Scientist: The target is an anti-sigma factor antagonist from Eubacteriales. The site is a mostly helical surface with adjoining loops, and the design is a 93-residue minibinder.

The target sequence is: MDVKLVDRGTDGELLMSGDLDTKTSRDADQLFEQMADRFTNITLNMKELDYVSSAGLRAIRNLYIKLAQKNGKLSITNVNENVMEVFEMTGLAGLLNIRQ

The starting binder is: SYIYGIDLDRLTPKQQRFLRDILKSFEIALEELRPLDSEAYEKALSLFNKVIEAGKKEDFKAIFENLFEMMEYLKDKGLGGVINQIYKKSPSN

In silico complex, binder last:
């Protein structure tokens, strides 16, 4: 999985590509923690993201929780049908602010 | 074909991939915990059995929630080393 950060001050956008699978999820956890410390509002842009594993979903859910604790927001954009099915089948689509 | 009594032919390839990843994460955790921490082993085994039963019902919300609970339990008990083994030993997709 590759990432590109777009820094807009209090808002950060992460451009994600490839797969967020179990092997890459440790790096994603660490990155999301650092982003939550730096930004109040975060957007995960999934335009080039092809897959999210259960460990990836855990990382995203934990990012949501950490931002919510400081009254920030997590947004998820450009989710393709394959990744949206993962959010829907696990129930996270109802929790997260997802824009296709 | 079947795994732990779950009929994989009823699942889409995406659902199979998601389920196999979770089952592998539990298998790694159980292998690491068995000689290390019997209480954590029994907890992870209980959650693993719930994943199996959820898999038979094709209940992917429950499948994910039991994985999430296992990972948070391991973190809360200071067993981050087991979590690291799950990340390390899991196959790339």
């Amino acid at each position: 999985m590759d990432v590109k950060l777009v820094d807009r001050g209090t808002d950060g956008e992460l451009l994600m590509s490839g797969d967020l699978d179990t092997k890459t999820s440790r790096d994603a956890d660490q990155l999301f923690e650092q982003m939550a410390d730096r930004f109040t509002n975060i957007t995960l842009n999934m335009k080039e993201l092809d897959y999210v594993s259960s460990a990836g979903l855990r990382a995203i859910r934990n990012l949501y929780i950490k931002l919510a604790q400081k009254n920030g927001k997590l947004s998820i954009t450009n989710v393709n049908e394959n990744v949206m099915e993962v959010f829907e089948m696990t129930g996270l689509a109802g929790l997260l602010n997802i824009r296709q | 074909s079947y795994i732990y009594g779950i009929d994989l032919d009823r699942l889409t390839p995406k659902q199979q991939r998601f389920l196999r990843d979770i089952l592998k994460s539990f298998e790694i955790a159980l292998e690491e915990l068995r000689p290390l921490d019997s209480e954590a082993y029994e907890k992870a085994l209980s959650l693993f059995n719930k994943v199996i039963e959820a898999g038979k019902k094709e209940d992917f919300k429950a499948i994910f929630e039991n994985l999430f609970e296992m990972m948070e339990y391991l973190k809360d008990k200071g067993l981050g080393g087991v979590i690291n083994q799950i990340y390390k030993k899991s196959p790339s997709n």

Colleague: All the structures and outcomes here are computed from modelled complexes, and none is measured. Each round is compared with the incumbent, the best design so far.

Scientist: Will Arg17Val with Phe60Val let the binder engage the target more strongly?

Colleague: No, far less strongly, by prediction. Binder Arg17 in helix 1 originally rests on target Tyr51, and Phe60 in helix 3 on target Met89. Valines may be too short to reach, but the variant has no reliable pose, and neither swap can be blamed alone.

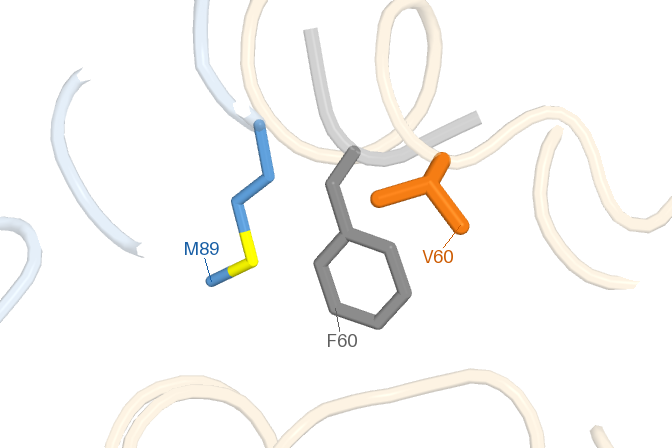
Phe60Val beside target Met89, with the old side chain gray, the new one orange and target residues blue. Throughout, dashed lines are the polar contacts of just the one model drawn; some don't hold up in repeat predictions, and the text doesn't count them.

Scientist: Tell me whether Phe68Tyr affects binding.

Colleague: It seems to: predicted binding improves greatly, making this the incumbent. The helix 3 ring still lies against target Arg58, Arg61 and Asn62, and now hydrogen-bonds to Asn62. The added hydroxyl probably suits these polar surroundings.

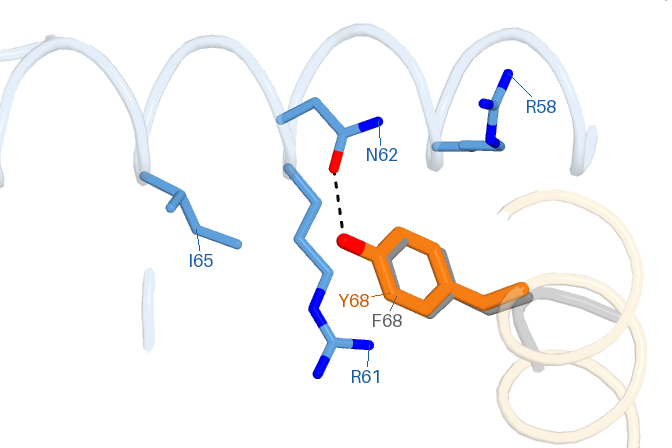
Phe68Tyr with target Arg58, Arg61, Asn62 and Ile65.

Scientist: Is Asp21Gly with Phe64His worth synthesizing for tighter binding?

Colleague: No, it is predicted to bind far worse. Binder Asp21 in helix 1 only grazes target Thr22 and Ser53, while Phe64 in helix 3 nestles among target Ser54, Leu57, Arg58, Thr90 and Leu92. Histidine may be too polar there, and glycine may loosen the helix, but no dependable pose emerges to check either idea.

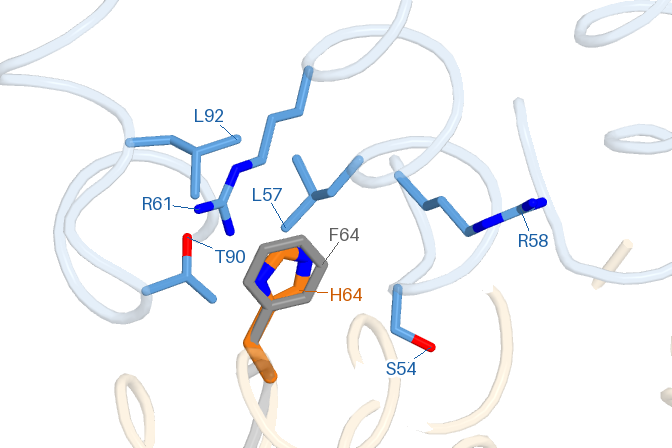
Phe64His among target Ser54, Leu57, Arg58, Thr90 and Leu92.

Scientist: Does Ile86Met with Asn93Tyr gain or lose affinity against the incumbent?

Colleague: It loses much of its predicted affinity. Binder Ile86 in helix 4 brushes target Thr22, and the terminal Asn93 brushes target Asp19 and Asp21; neither replacement holds a steady contact. Elsewhere, binder Lys14 loses its bonds to target Asn82 and Glu85, and binder Glu72 its hydrogen bond to target Asn62, so the harm may be indirect.

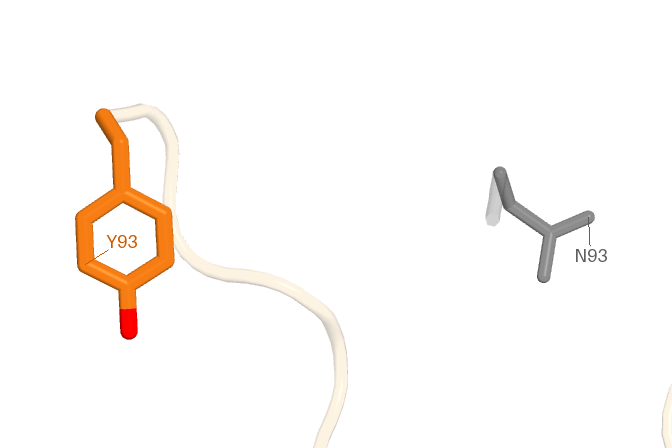
Asn93Tyr, with no target residue near enough to draw.

Scientist: How would you characterise the impact of Phe64Arg with Tyr87Arg on the bound state?

Colleague: The modelled bound state is greatly destabilised, leaving no trustworthy pose. The binder gives up the Phe64 ring against the target's leucines, and helix 4's Tyr87, which lies on target Thr22, Ser25 and Arg26 and hydrogen-bonds to Arg58. Those target arginines could repel either new positive charge.

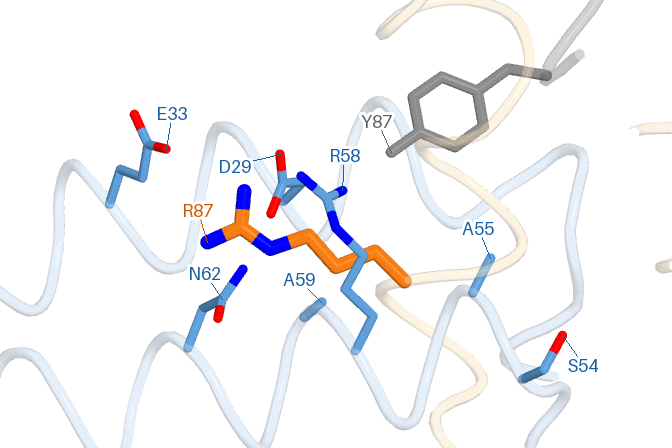
Tyr87Arg with target residues including Asp29, Glu33 and Arg58.

Scientist: Will Phe60Tyr with Ser92Gln make the binder engage more strongly?

Colleague: No, the prediction is far weaker engagement. Binder Phe60 leans on target Met89, where a hydroxyl may be unwelcome, while Ser92 in the tail skims target Asp21 and Lys23. The variant cannot be placed reliably, so the cause stays open.

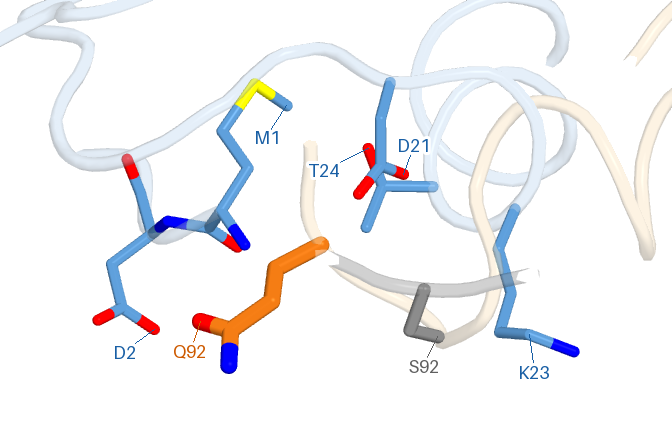
Ser92Gln near target Asp21, Lys23 and Thr24.

Scientist: Tell me whether Met71Asp affects binding.

Colleague: It seems to: predicted binding weakens sharply. Binder Met71 in helix 3 lies along target Arg58, and the variant finds no convincing pose. Aspartate might look like a partner for arginine, but this position probably needs a larger, nonpolar surface.

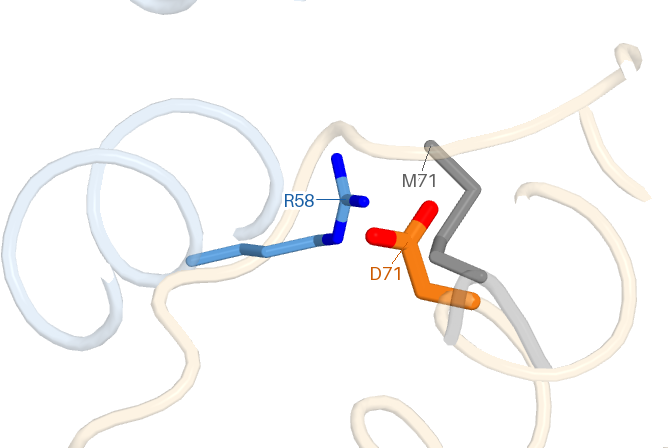
Met71Asp beside target Arg58.

Scientist: Is Asp21Tyr worth making if I want tighter binding?

Colleague: No, it is expected to bind much worse. Binder Asp21 makes only glancing contact with target Thr22 and Ser53, which hardly explains the loss. A bulky ring may not fit, though there is no credible pose to confirm that.

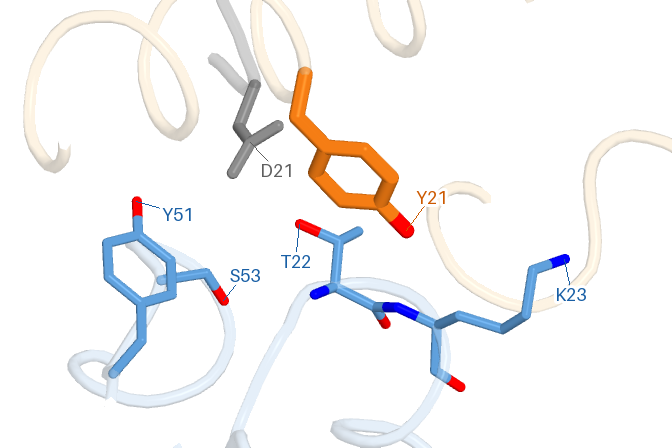
Asp21Tyr with target Thr22, Lys23, Tyr51 and Ser53.

Scientist: Explain whether Lys14Thr gains or loses affinity.

Colleague: It gains predicted affinity and joins Phe68Tyr in the incumbent. This helix 1 position gives up its salt bridge to target Glu85, but still touches it and hydrogen-bonds to target Asn82. Binder Thr12 now contacts and hydrogen-bonds to Glu85, perhaps because the shorter side chain makes room.

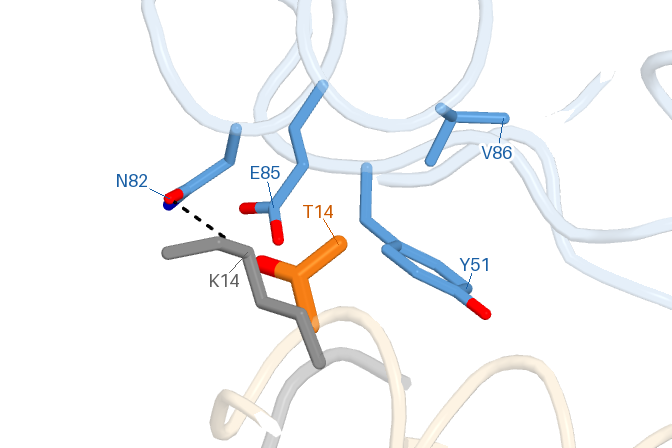
Lys14Thr with target Tyr51, Asn82, Glu85 and Val86.

Scientist: What does Arg17His do to the bound state?

Colleague: Its computed stability is essentially unaltered, so the incumbent stays. Histidine keeps the contact with target Tyr51 but drops the salt bridge to target Asp19. Binder Asn93 picks up a hydrogen bond to Asp19, which may compensate.

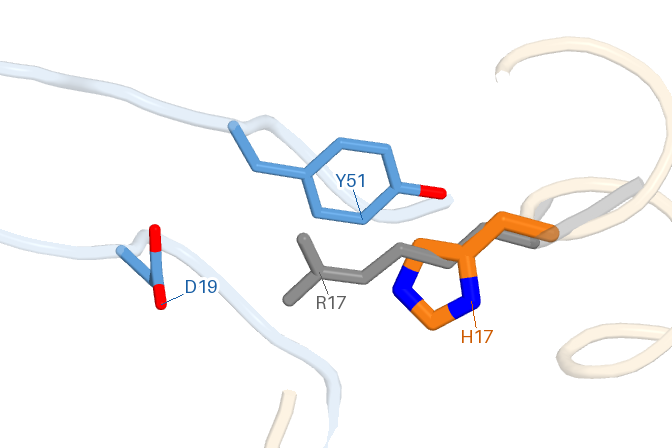
Arg17His beside target Asp19 and Tyr51.

Scientist: Will Gln15Lys let the binder engage more strongly?

Colleague: No, about as strongly in the prediction, and it is not kept. Both side chains reach from helix 1 to target Met89, probably through their carbon stems, and the new charge gains no salt bridge.

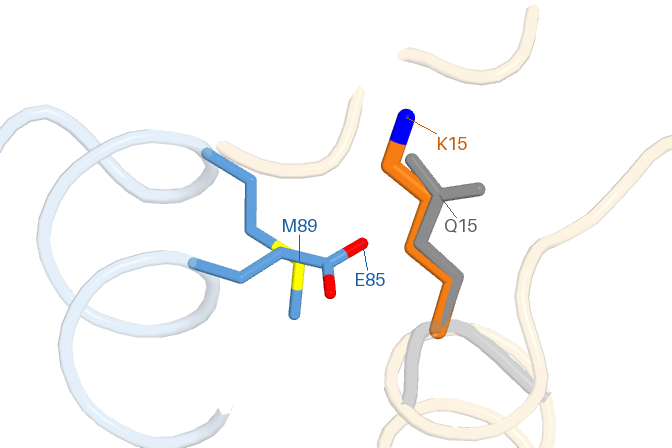
Gln15Lys near target Glu85 and Met89.

Scientist: Does Ser25Thr affect binding?

Colleague: It doesn't appear to in the model, so serine stays. Either residue in helix 1 just grazes target Thr22, and the extra methyl seems to find little to do.

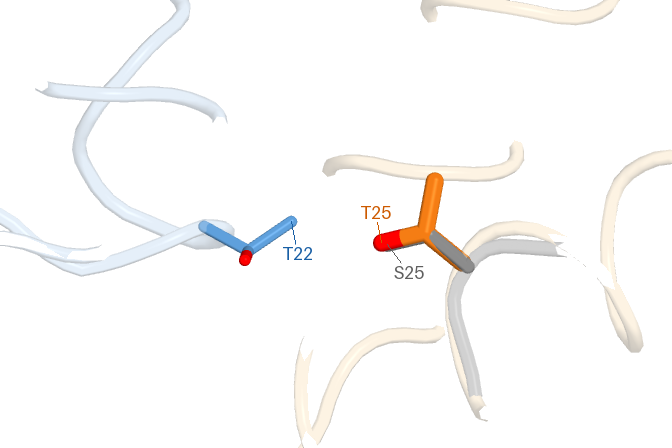
Ser25Thr beside target Thr22.

Scientist: Is Met71Phe worth synthesizing for a tighter complex?

Colleague: Probably not; predicted binding looks unchanged, and methionine stays. The ring also lies on target Arg58. Binder Phe64 gains contact with target Arg61, while binder Glu72 loses its hydrogen bond to target Asn62. Taken with the aspartate result, this suggests that nonpolar bulk matters here more than exact shape.

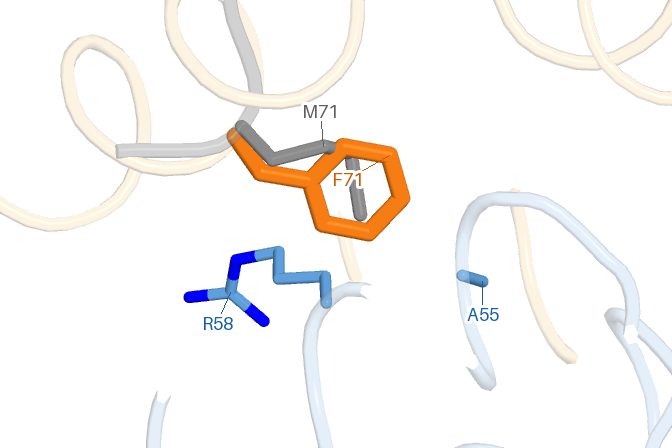
Met71Phe with target Ala55 and Arg58.

Scientist: Does Asn93Lys gain or lose affinity?

Colleague: Neither; predicted affinity is conserved, and the incumbent stands. Like asparagine, lysine scarcely reaches target Asp19 and Asp21. The chain end may be too mobile to profit from the opposite charges.

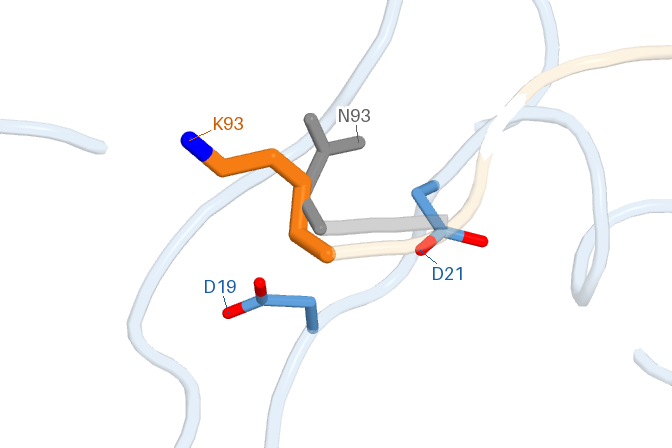
Asn93Lys near target Asp19 and Asp21.

Scientist: How does Phe18Tyr with Tyr87Arg affect the bound state?

Colleague: It is predicted to be strongly destabilised, with no reliable pose. Binder Phe18 in helix 1 sits among target Ser53, Ser54, Leu57, Val86, Met89 and Thr90, where burying a hydroxyl could be costly. Binder Tyr87 covers target Thr22, Ser25 and Arg26, and in this incumbent hydrogen-bonds to Asp29. Both variants containing Tyr87Arg fare badly, but neither isolates it.

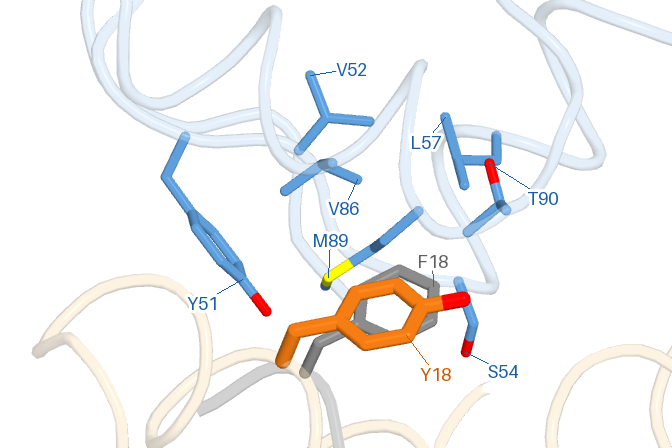
Phe18Tyr among target residues including Leu57, Val86, Met89 and Thr90.

Scientist: Will Ile86Leu strengthen engagement?

Colleague: No, modelled strength is about the same, so isoleucine stays. Both isomers only brush target Thr22, so the interface probably changes little.

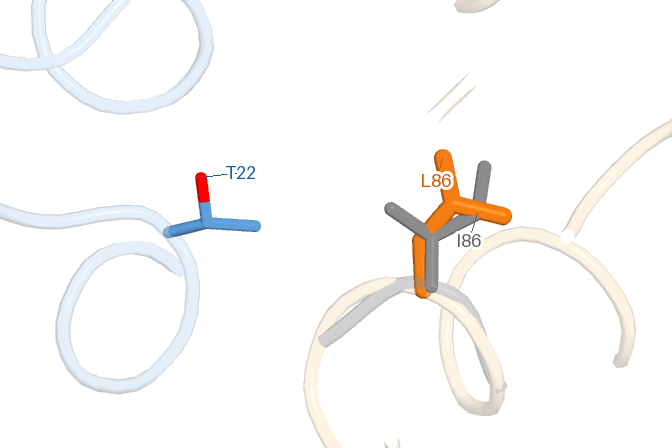
Ile86Leu beside target Thr22.

Scientist: Tell me whether Ile22Val with Leu67His affects binding.

Colleague: It seems to: predicted binding improves, and both swaps enter the incumbent. Binder Ile22 in helix 1 and Leu67 in helix 3 both rest on target Ser54. The smaller valine nearly lets go, while histidine keeps that contact, adds a hydrogen bond to Ser54 and reaches target Ala55. Binder Phe64 also gains contact with target Arg61. A polar partner may suit the serine, but the two swaps' effects cannot be separated.

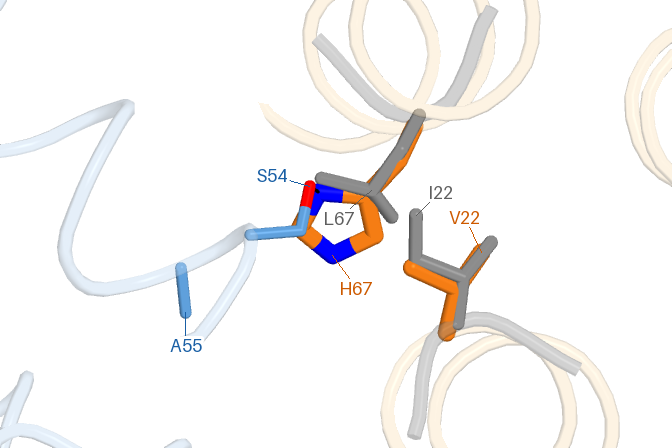
Leu67His and Ile22Val with target Ser54 and Ala55.

Scientist: Which design is best overall?

Colleague: The one carrying Lys14Thr, Ile22Val, Leu67His and Phe68Tyr. It is predicted to bind far better than the start, and its interface is modelled with confidence.

Its sequence is: SYIYGIDLDRLTPTQQRFLRDVLKSFEIALEELRPLDSEAYEKALSLFNKVIEAGKKEDFKAIFENHYEMMEYLKDKGLGGVINQIYKKSPSN

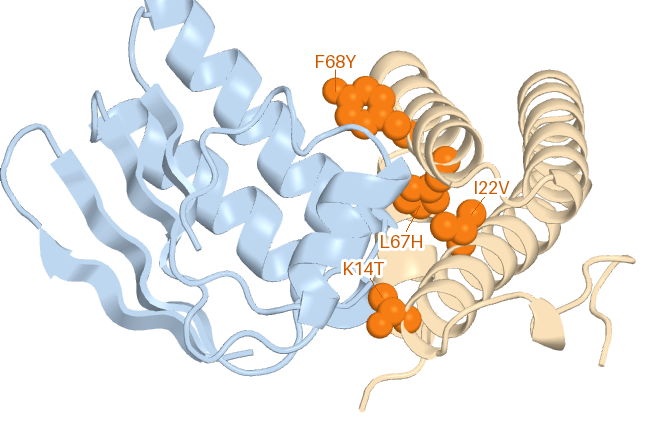
The whole final complex, with the target pale blue, the binder pale orange and side chains that differ from the start as orange spheres.

Scientist: What does this target want from a binder?

Colleague: The predictions favor an aromatic core: binder Phe18, Phe60 and Phe64 over the patch formed by target Leu57, Val86, Met89, Thr90 and Leu92, with binder Tyr87 against target Thr22 and Arg26. The case for those rings rests on contacts and paired swaps.

Around that core, they favor side chains that both pack and hydrogen-bond: tyrosine at binder position 68 for target Asn62, histidine at 67 for target Ser54, together with valine at 22, and threonines at 12 and 14 beside target Glu85. Binder position 71 suits a large nonpolar residue against target Arg58.

They disfavor aspartate at binder position 71 and tyrosine at 21 and, less certainly, smaller, more polar or charged replacements for the core rings. The single swaps at 15, 17, 25, 86 and 93 make little predicted difference, but Ile86Met with Asn93Tyr warns that even lightly touching positions are not always free to change.